# Reshaping a minibinder against the quinol monooxygenase YgiN

The target, YgiN from Actinomycetes: MHVLAEVRIGDLEQFLDVFADEGLGVRKGHGCRGTQVFTPADEDGRVVVLLDFPDHAAFEAFRTDPDAPPVMRRGGAQGPPTFTVLERVGVFPH

The starting 65-residue minibinder: SPDKPTRVEIEGEIARFVYADGRVLPSPIWDRDAFLARIRELAGSPEALTPEQAAELMEHYVMRV

The two are predicted to dock like this:
Amino acid sequence: MHVLAEVRIGDLEQFLDVFADEGLGVRKGHGCRGTQVFTPADEDGRVVVLLDFPDHAAFEAFRTDPDAPPVMRRGGAQGPPTFTVLERVGVFPH
Amino acid sequence: SPDKPTRVEIEGEIARFVYADGRVLPSPIWDRDAFLARIRELAGSPEALTPEQAAELMEHYVMRV
Repeated sequence: MHVLAEVRIGDLEQFLDVFADEGLGVRKGHGCRGTQVFTPADEDGRVVVLLDFPDHAAFEAFRTDPDAPPVMRRGGAQGPPTFTVLERVGVFPH
Repeated sequence: SPDKPTRVEIEGEIARFVYADGRVLPSPIWDRDAFLARIRELAGSPEALTPEQAAELMEHYVMRV
């Protein structure tokens, strides 16, 4: 199950450092299987994260964990992420 | 309206959004100091929030989908 997270950040290096350390601990604690982090081309101050959770219950437990916001703020997140739960409707290998 | 919370209860780092039909949506607060400051600015206290103001808090100040 994939979730798209969008958030404004103050500093990409600070964000990635926290995301890879403390942030990993929170995500892995809720069974997150992997992440990809993107920035919009030619744009600063925003990241897009693709999260891979085993099911909706695991993501809901992560979303409702009160330990997650302080970690995200330490990574320079300027507000709560916007989450979009995704359903895979196709795969087109090349 | 039934689509907006009618009350906000705060317990530690969790805001509980209560609806007219009795549903409760517990949501982790993004930043407790900023959340409380915004409540004071909007209405003075959690009990004085309108449904529209409570929905603004839910949209911008908590971990939501």

The site on the target ran from a largely helical stretch, F62 to R73, through the A77–P81 loop to strand residues T82 and F83. Prolines, phenylalanines and M72 supplied nonpolar surface, alongside the charged R63 and R73. All structures and binding effects here were predicted in silico, and none was measured.

Each candidate was compared with the template, meaning the best design up to that point. Residues belong to the binder unless identified as the target's.

## 1. W30R

Loop residue W30 lay against target P69, M72, R73, A77, G79 and P80, with a backbone hydrogen bond to that R73. With W30R, the binder was predicted to bind far less tightly. No reliable pose emerged, and the change was dropped. A flexible, charged side chain probably could not replace a broad indole on this mostly nonpolar patch.

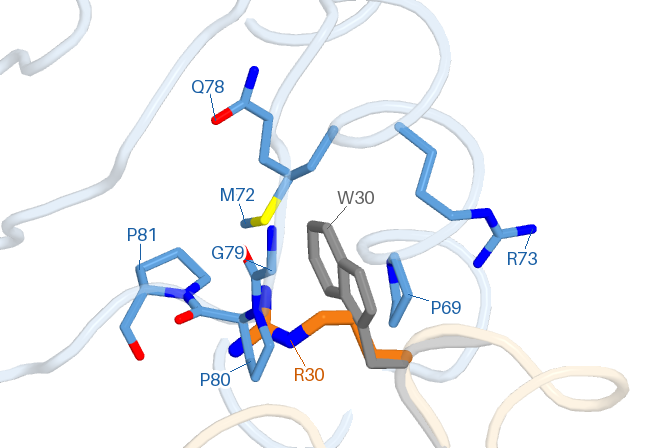
W30R laid onto the template's pose, with the old side chain gray, the new one orange and target residues, including P69, M72, R73 and P80, blue. Only one of the repeated predictions is pictured each time, with dashes for its possible hydrogen bonds; the text follows the consensus of the predictions, so the two can differ.

## 2. P28H

P28, in the third strand, rested on target T64. With P28H, the modelled association deteriorated sharply. The binder could not be placed with confidence, so proline stayed. The larger imidazole may have lacked room.

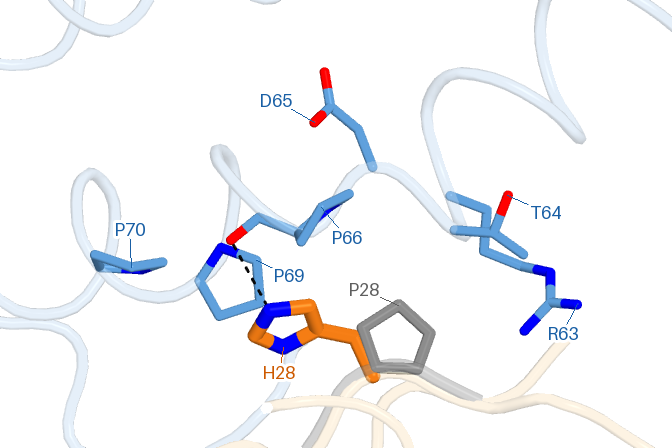
P28H beside target R63, T64, P66 and P69.

## 3. I29R

Loop residue I29 only grazed target P69. The prediction for the I29R variant was that it bound much worse. It had no dependable pose and was set aside. So slight a contact does not explain the loss, though isoleucine may have helped shape the loop carrying W30.

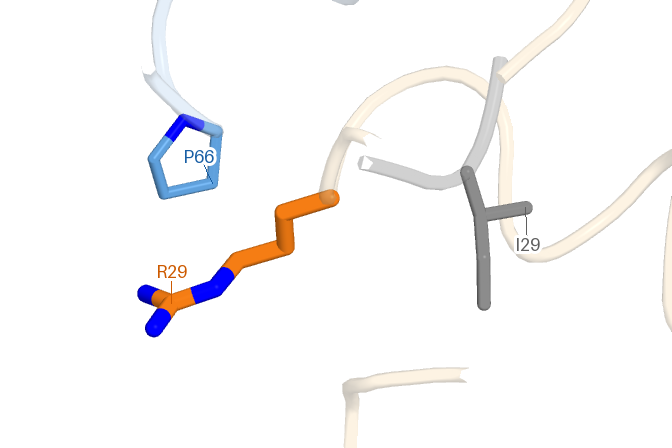
I29R overlaid on the template's pose near target P66.

## 4. M63W

M63, in the C-terminal loop, nestled against target P69, M72, P80, P81 and F83 and made a backbone hydrogen bond to target R63. Grafting M63W onto the template loosened its predicted grip. The binding mode became uncertain, and methionine was retained. Its pliable chain probably fitted where a rigid indole sat awkwardly.

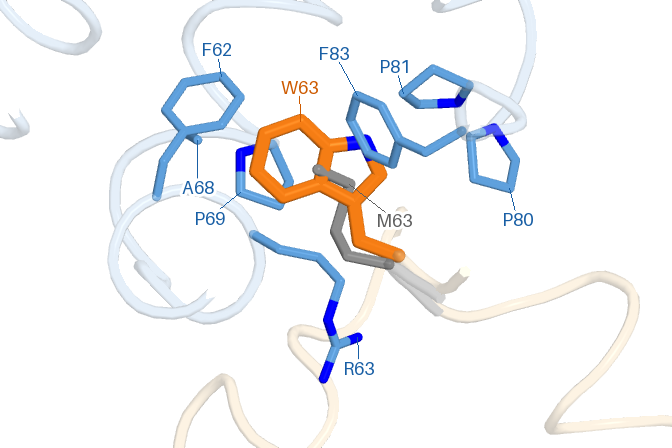
M63W among target F62, R63, P69, P81 and F83.

## 5. I14R/I39V/V65P

I14, in the second strand, brushed target T64 and P66. I39, in the first helix, had no lasting target contact, and terminal V65 leaned on target F59 and R63. With I14R/I39V/V65P, the binder was predicted to bind more tightly, and this became the template.

R14 hydrogen-bonded to the backbone of target T64, V39 still had no steady partner, and P65 kept target R63 but lost target F59. Since the changes came together, none could be credited alone.

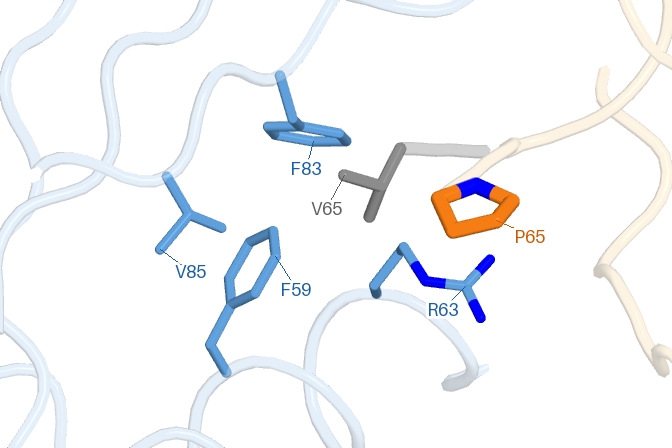
V65P near target F59, R63, F83 and V85.

## 6. V62W

Loop residue V62 made only glancing contact with target P80. With V62W, the computed association deteriorated badly. There was no trustworthy pose, and valine stayed. The contacts offer little explanation, but the added bulk may have disturbed neighbouring M63.

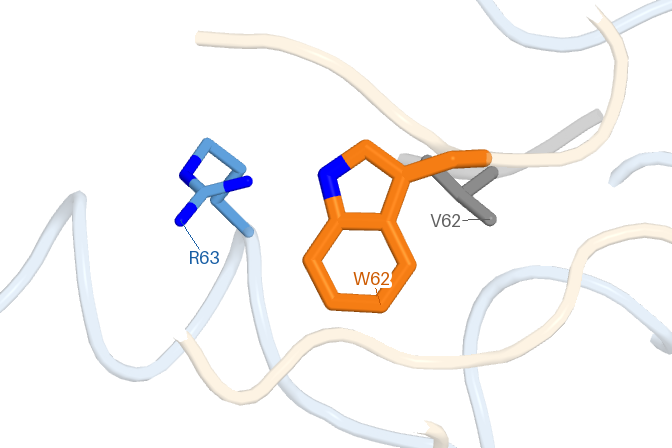
V62W shown with target R63.

## 7. R64K

R64, in the same loop, lightly touched target R63 and F83. As for the R64K variant, it was predicted to bind about as well, and the template stood. K64 made a backbone hydrogen bond to target R63, but either long, basic side chain seemed acceptable here.

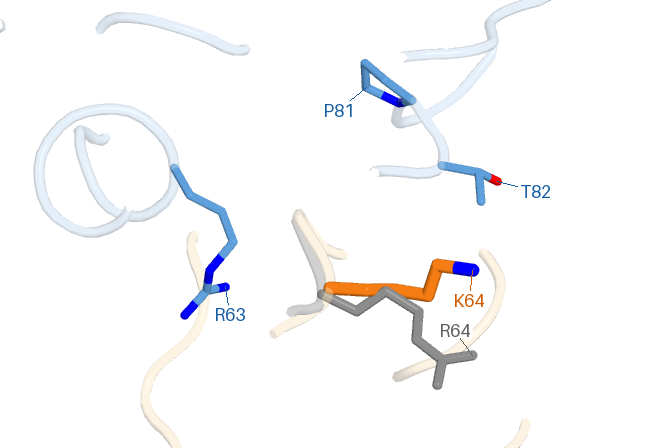
R64K near target R63, P81 and T82.

## 8. W30Q

W30 covered the target patch around P69, M72, R73 and P80. Putting W30Q into the template greatly loosened its modelled grip. No convincing pose remained, and the change was rejected. Neutral glutamine fared as arginine had, suggesting that the loss of aromatic surface mattered more than charge.

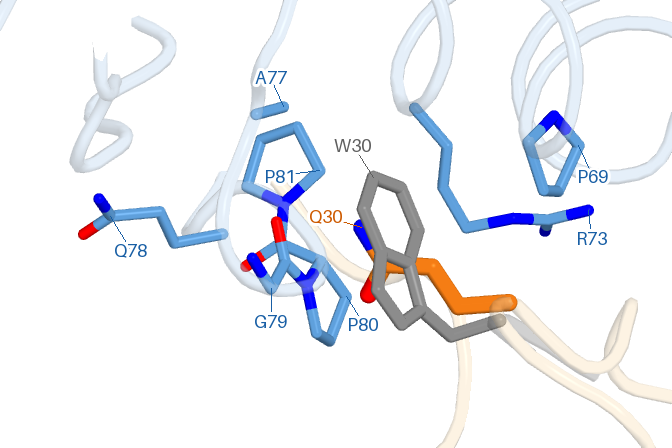
W30Q laid onto the template's pose among target P69, R73, A77, G79 and P80.

## 9. P65V

Terminal P65 rested against target R63. With the reversion P65V, the binder was expected to bind about as tightly, so proline was kept.

V65 touched target F59 instead. Elsewhere, R14 met target P66, P28 met target P69 and P26 gained a backbone hydrogen bond to target R63, while M63 lost target F83. The even result suggested that proline was not needed for the gain in candidate 5.

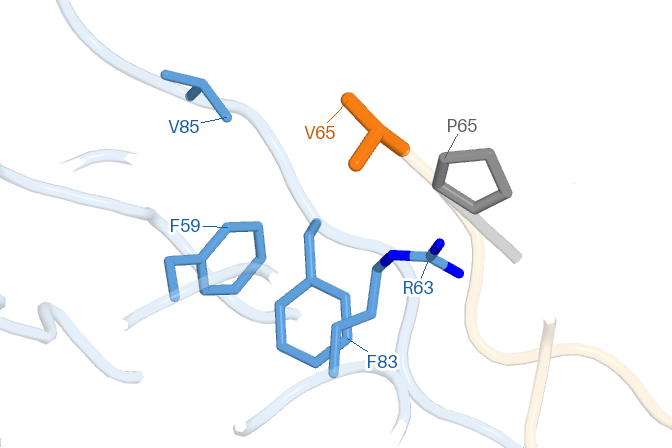
P65V beside target F59, R63, F83 and V85.

## 10. P28R

P28 sat against target T64. With P28R, the predicted association fell away steeply. The binder found no clear placement, and the template was unchanged. Histidine and arginine are both larger and more polar than proline, so crowding or buried polar groups could explain both results.

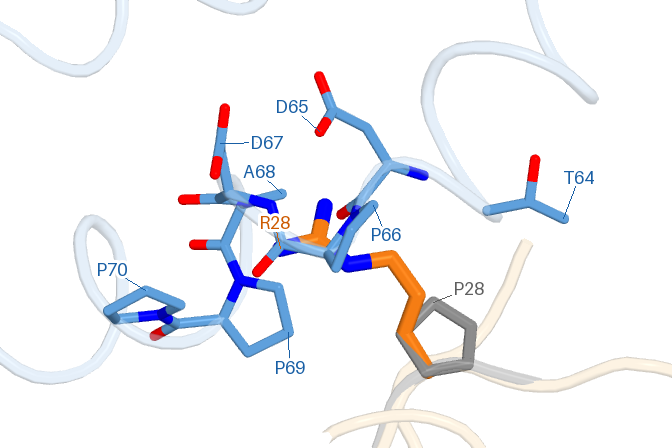
P28R superimposed on the template's pose along target T64 to P70.

## 11. L25W

L25, in the third strand, had no persistent contact with the target. The L25W variant came out as a far worse binder in the prediction. Its pose was unresolved, and leucine stayed. No lost contact accounts for this; tryptophan may have upset the binder's own packing.

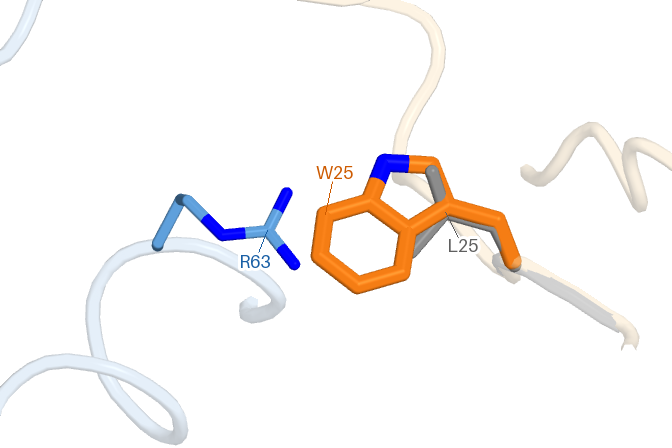
L25W laid onto the template's pose near target R63.

## 12. R14V

R14 hydrogen-bonded to the backbone of target T64. Grafting R14V onto the template improved its predicted grip, and the change was carried forward.

V14 made no steady target contact, while P28 gained target P69 and P65 lost target R63. The arginine's hydrogen bond was apparently dispensable. Valine favors strands and may have steadied the sheet, though the contacts do not establish that.

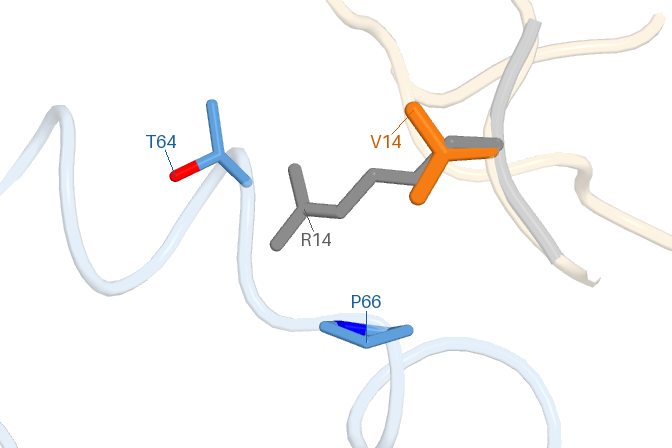
R14V near target T64 and P66.

## 13. H60L/V62A/M63W

H60, in the second helix, and V62 both skimmed target P80. M63 lay against target P69, M72, P81 and F83, with its backbone hydrogen bond to target R63. With H60L/V62A/M63W, the binder was computed to bind far less tightly, and all three were discarded.

L60 and A62 remained marginal, while W63 kept methionine's partners and added target A68 and P80. E13 reached target P66, P65 regained target R63 and R64 formed a main-chain hydrogen bond with target F83, but P28 lost target D65 and P66. These contacts do not readily explain the loss. M63W, unfavorable alone, may have contributed.

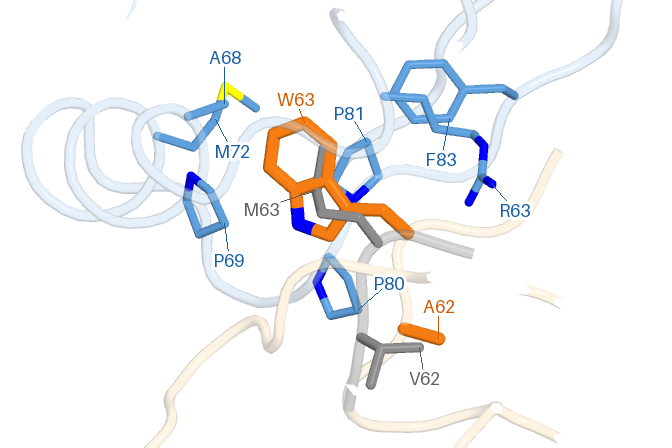
M63W and V62A with target R63, A68, P69, M72, P80, P81 and F83.

## 14. P28A

In this template, P28 pressed against target R63, T64, D65, P66 and P69. With P28A, the modelled association improved, giving a new template.

A28 kept target T64 and P69 and formed a backbone-to-backbone hydrogen bond with target R63. S27 also hydrogen-bonded to that arginine, P26 met target T64 and E13 met target P66, although M63 lost target P81. Alanine has the backbone NH that proline lacks and, unlike histidine or arginine, was probably small enough to let the strand settle against the target.

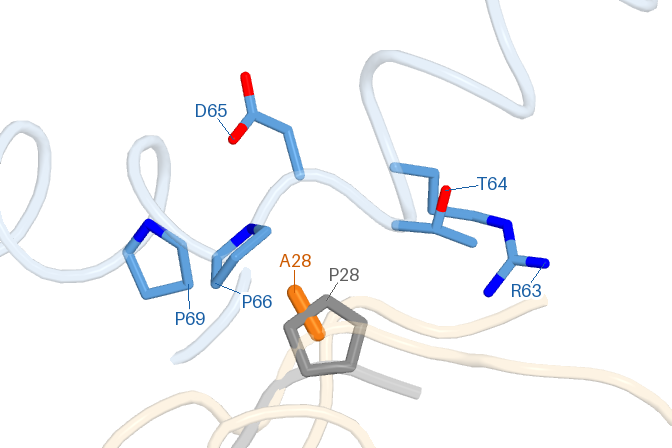
P28A against target R63, T64, D65, P66 and P69.

## 15. I29Y/D31F/M63T

Flanking W30, I29 and D31 just reached target P69 and R73, respectively. M63 contacted target F62, R63, P69, M72 and F83. For the I29Y/D31F/M63T variant, predicted binding was much worse. No credible pose was found, and the template stood. Short, polar threonine may have underfilled methionine's place, or the new rings may have distorted the W30 loop; the effects could not be separated.

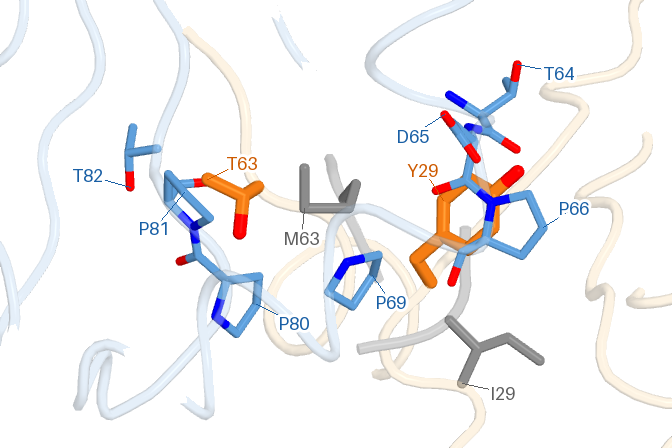
M63T and I29Y overlaid on the template's pose near target T64, P66, P69, P80 and P81.

## 16. D31E

D31 lay at the fringe of target R73. Adding D31E to the template left its predicted grip essentially unchanged, and aspartate was kept. The longer E31 did pack against that arginine, but such a peripheral contact probably added little.

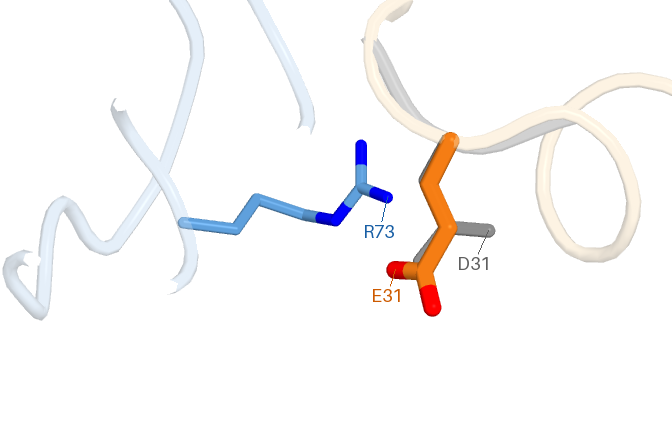
D31E beside target R73.

## The best design and what the target favors

The best design was candidate 14: SPDKPTRVEIEGEVARFVYADGRVLPSAIWDRDAFLARVRELAGSPEALTPEQAAELMEHYVMRP

It carried I14V/P28A/I39V/V65P and was predicted to bind far better than the starting design, with a confidently modelled interface.

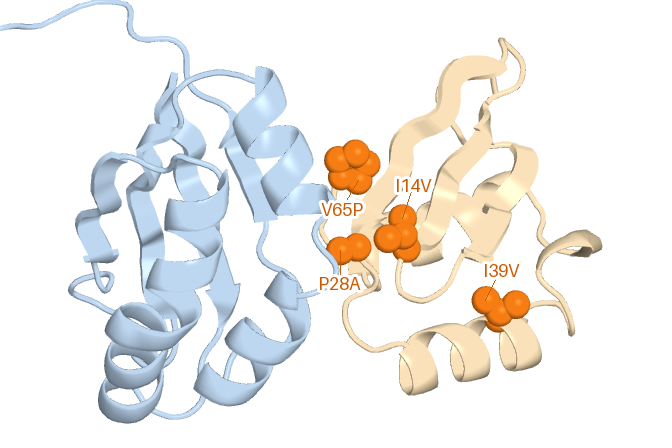
The whole final complex, with the target pale blue, the binder pale orange and the side chains changed by I14V/P28A/I39V/V65P as orange spheres.

The predictions favored two nonpolar anchors: a broad tryptophan at binder position 30, spanning target P69, M72, R73, A77, G79 and P80, and a flexible methionine at 63, against target F62, R63, P69, M72 and F83. At 28 they favored a small residue with a free backbone NH, with A28 joining P26, S27 and M63 in hydrogen bonding to target R63. Valine was preferred to arginine at 14, while positions 31, 64 and 65 tolerated the modest single changes tried.

They argued against arginine or glutamine at 30, large polar residues at 28 and tryptophan at 63. They also disfavored tryptophan at 25 or 62 and arginine at 29, so a position with little target contact should not be assumed free to change.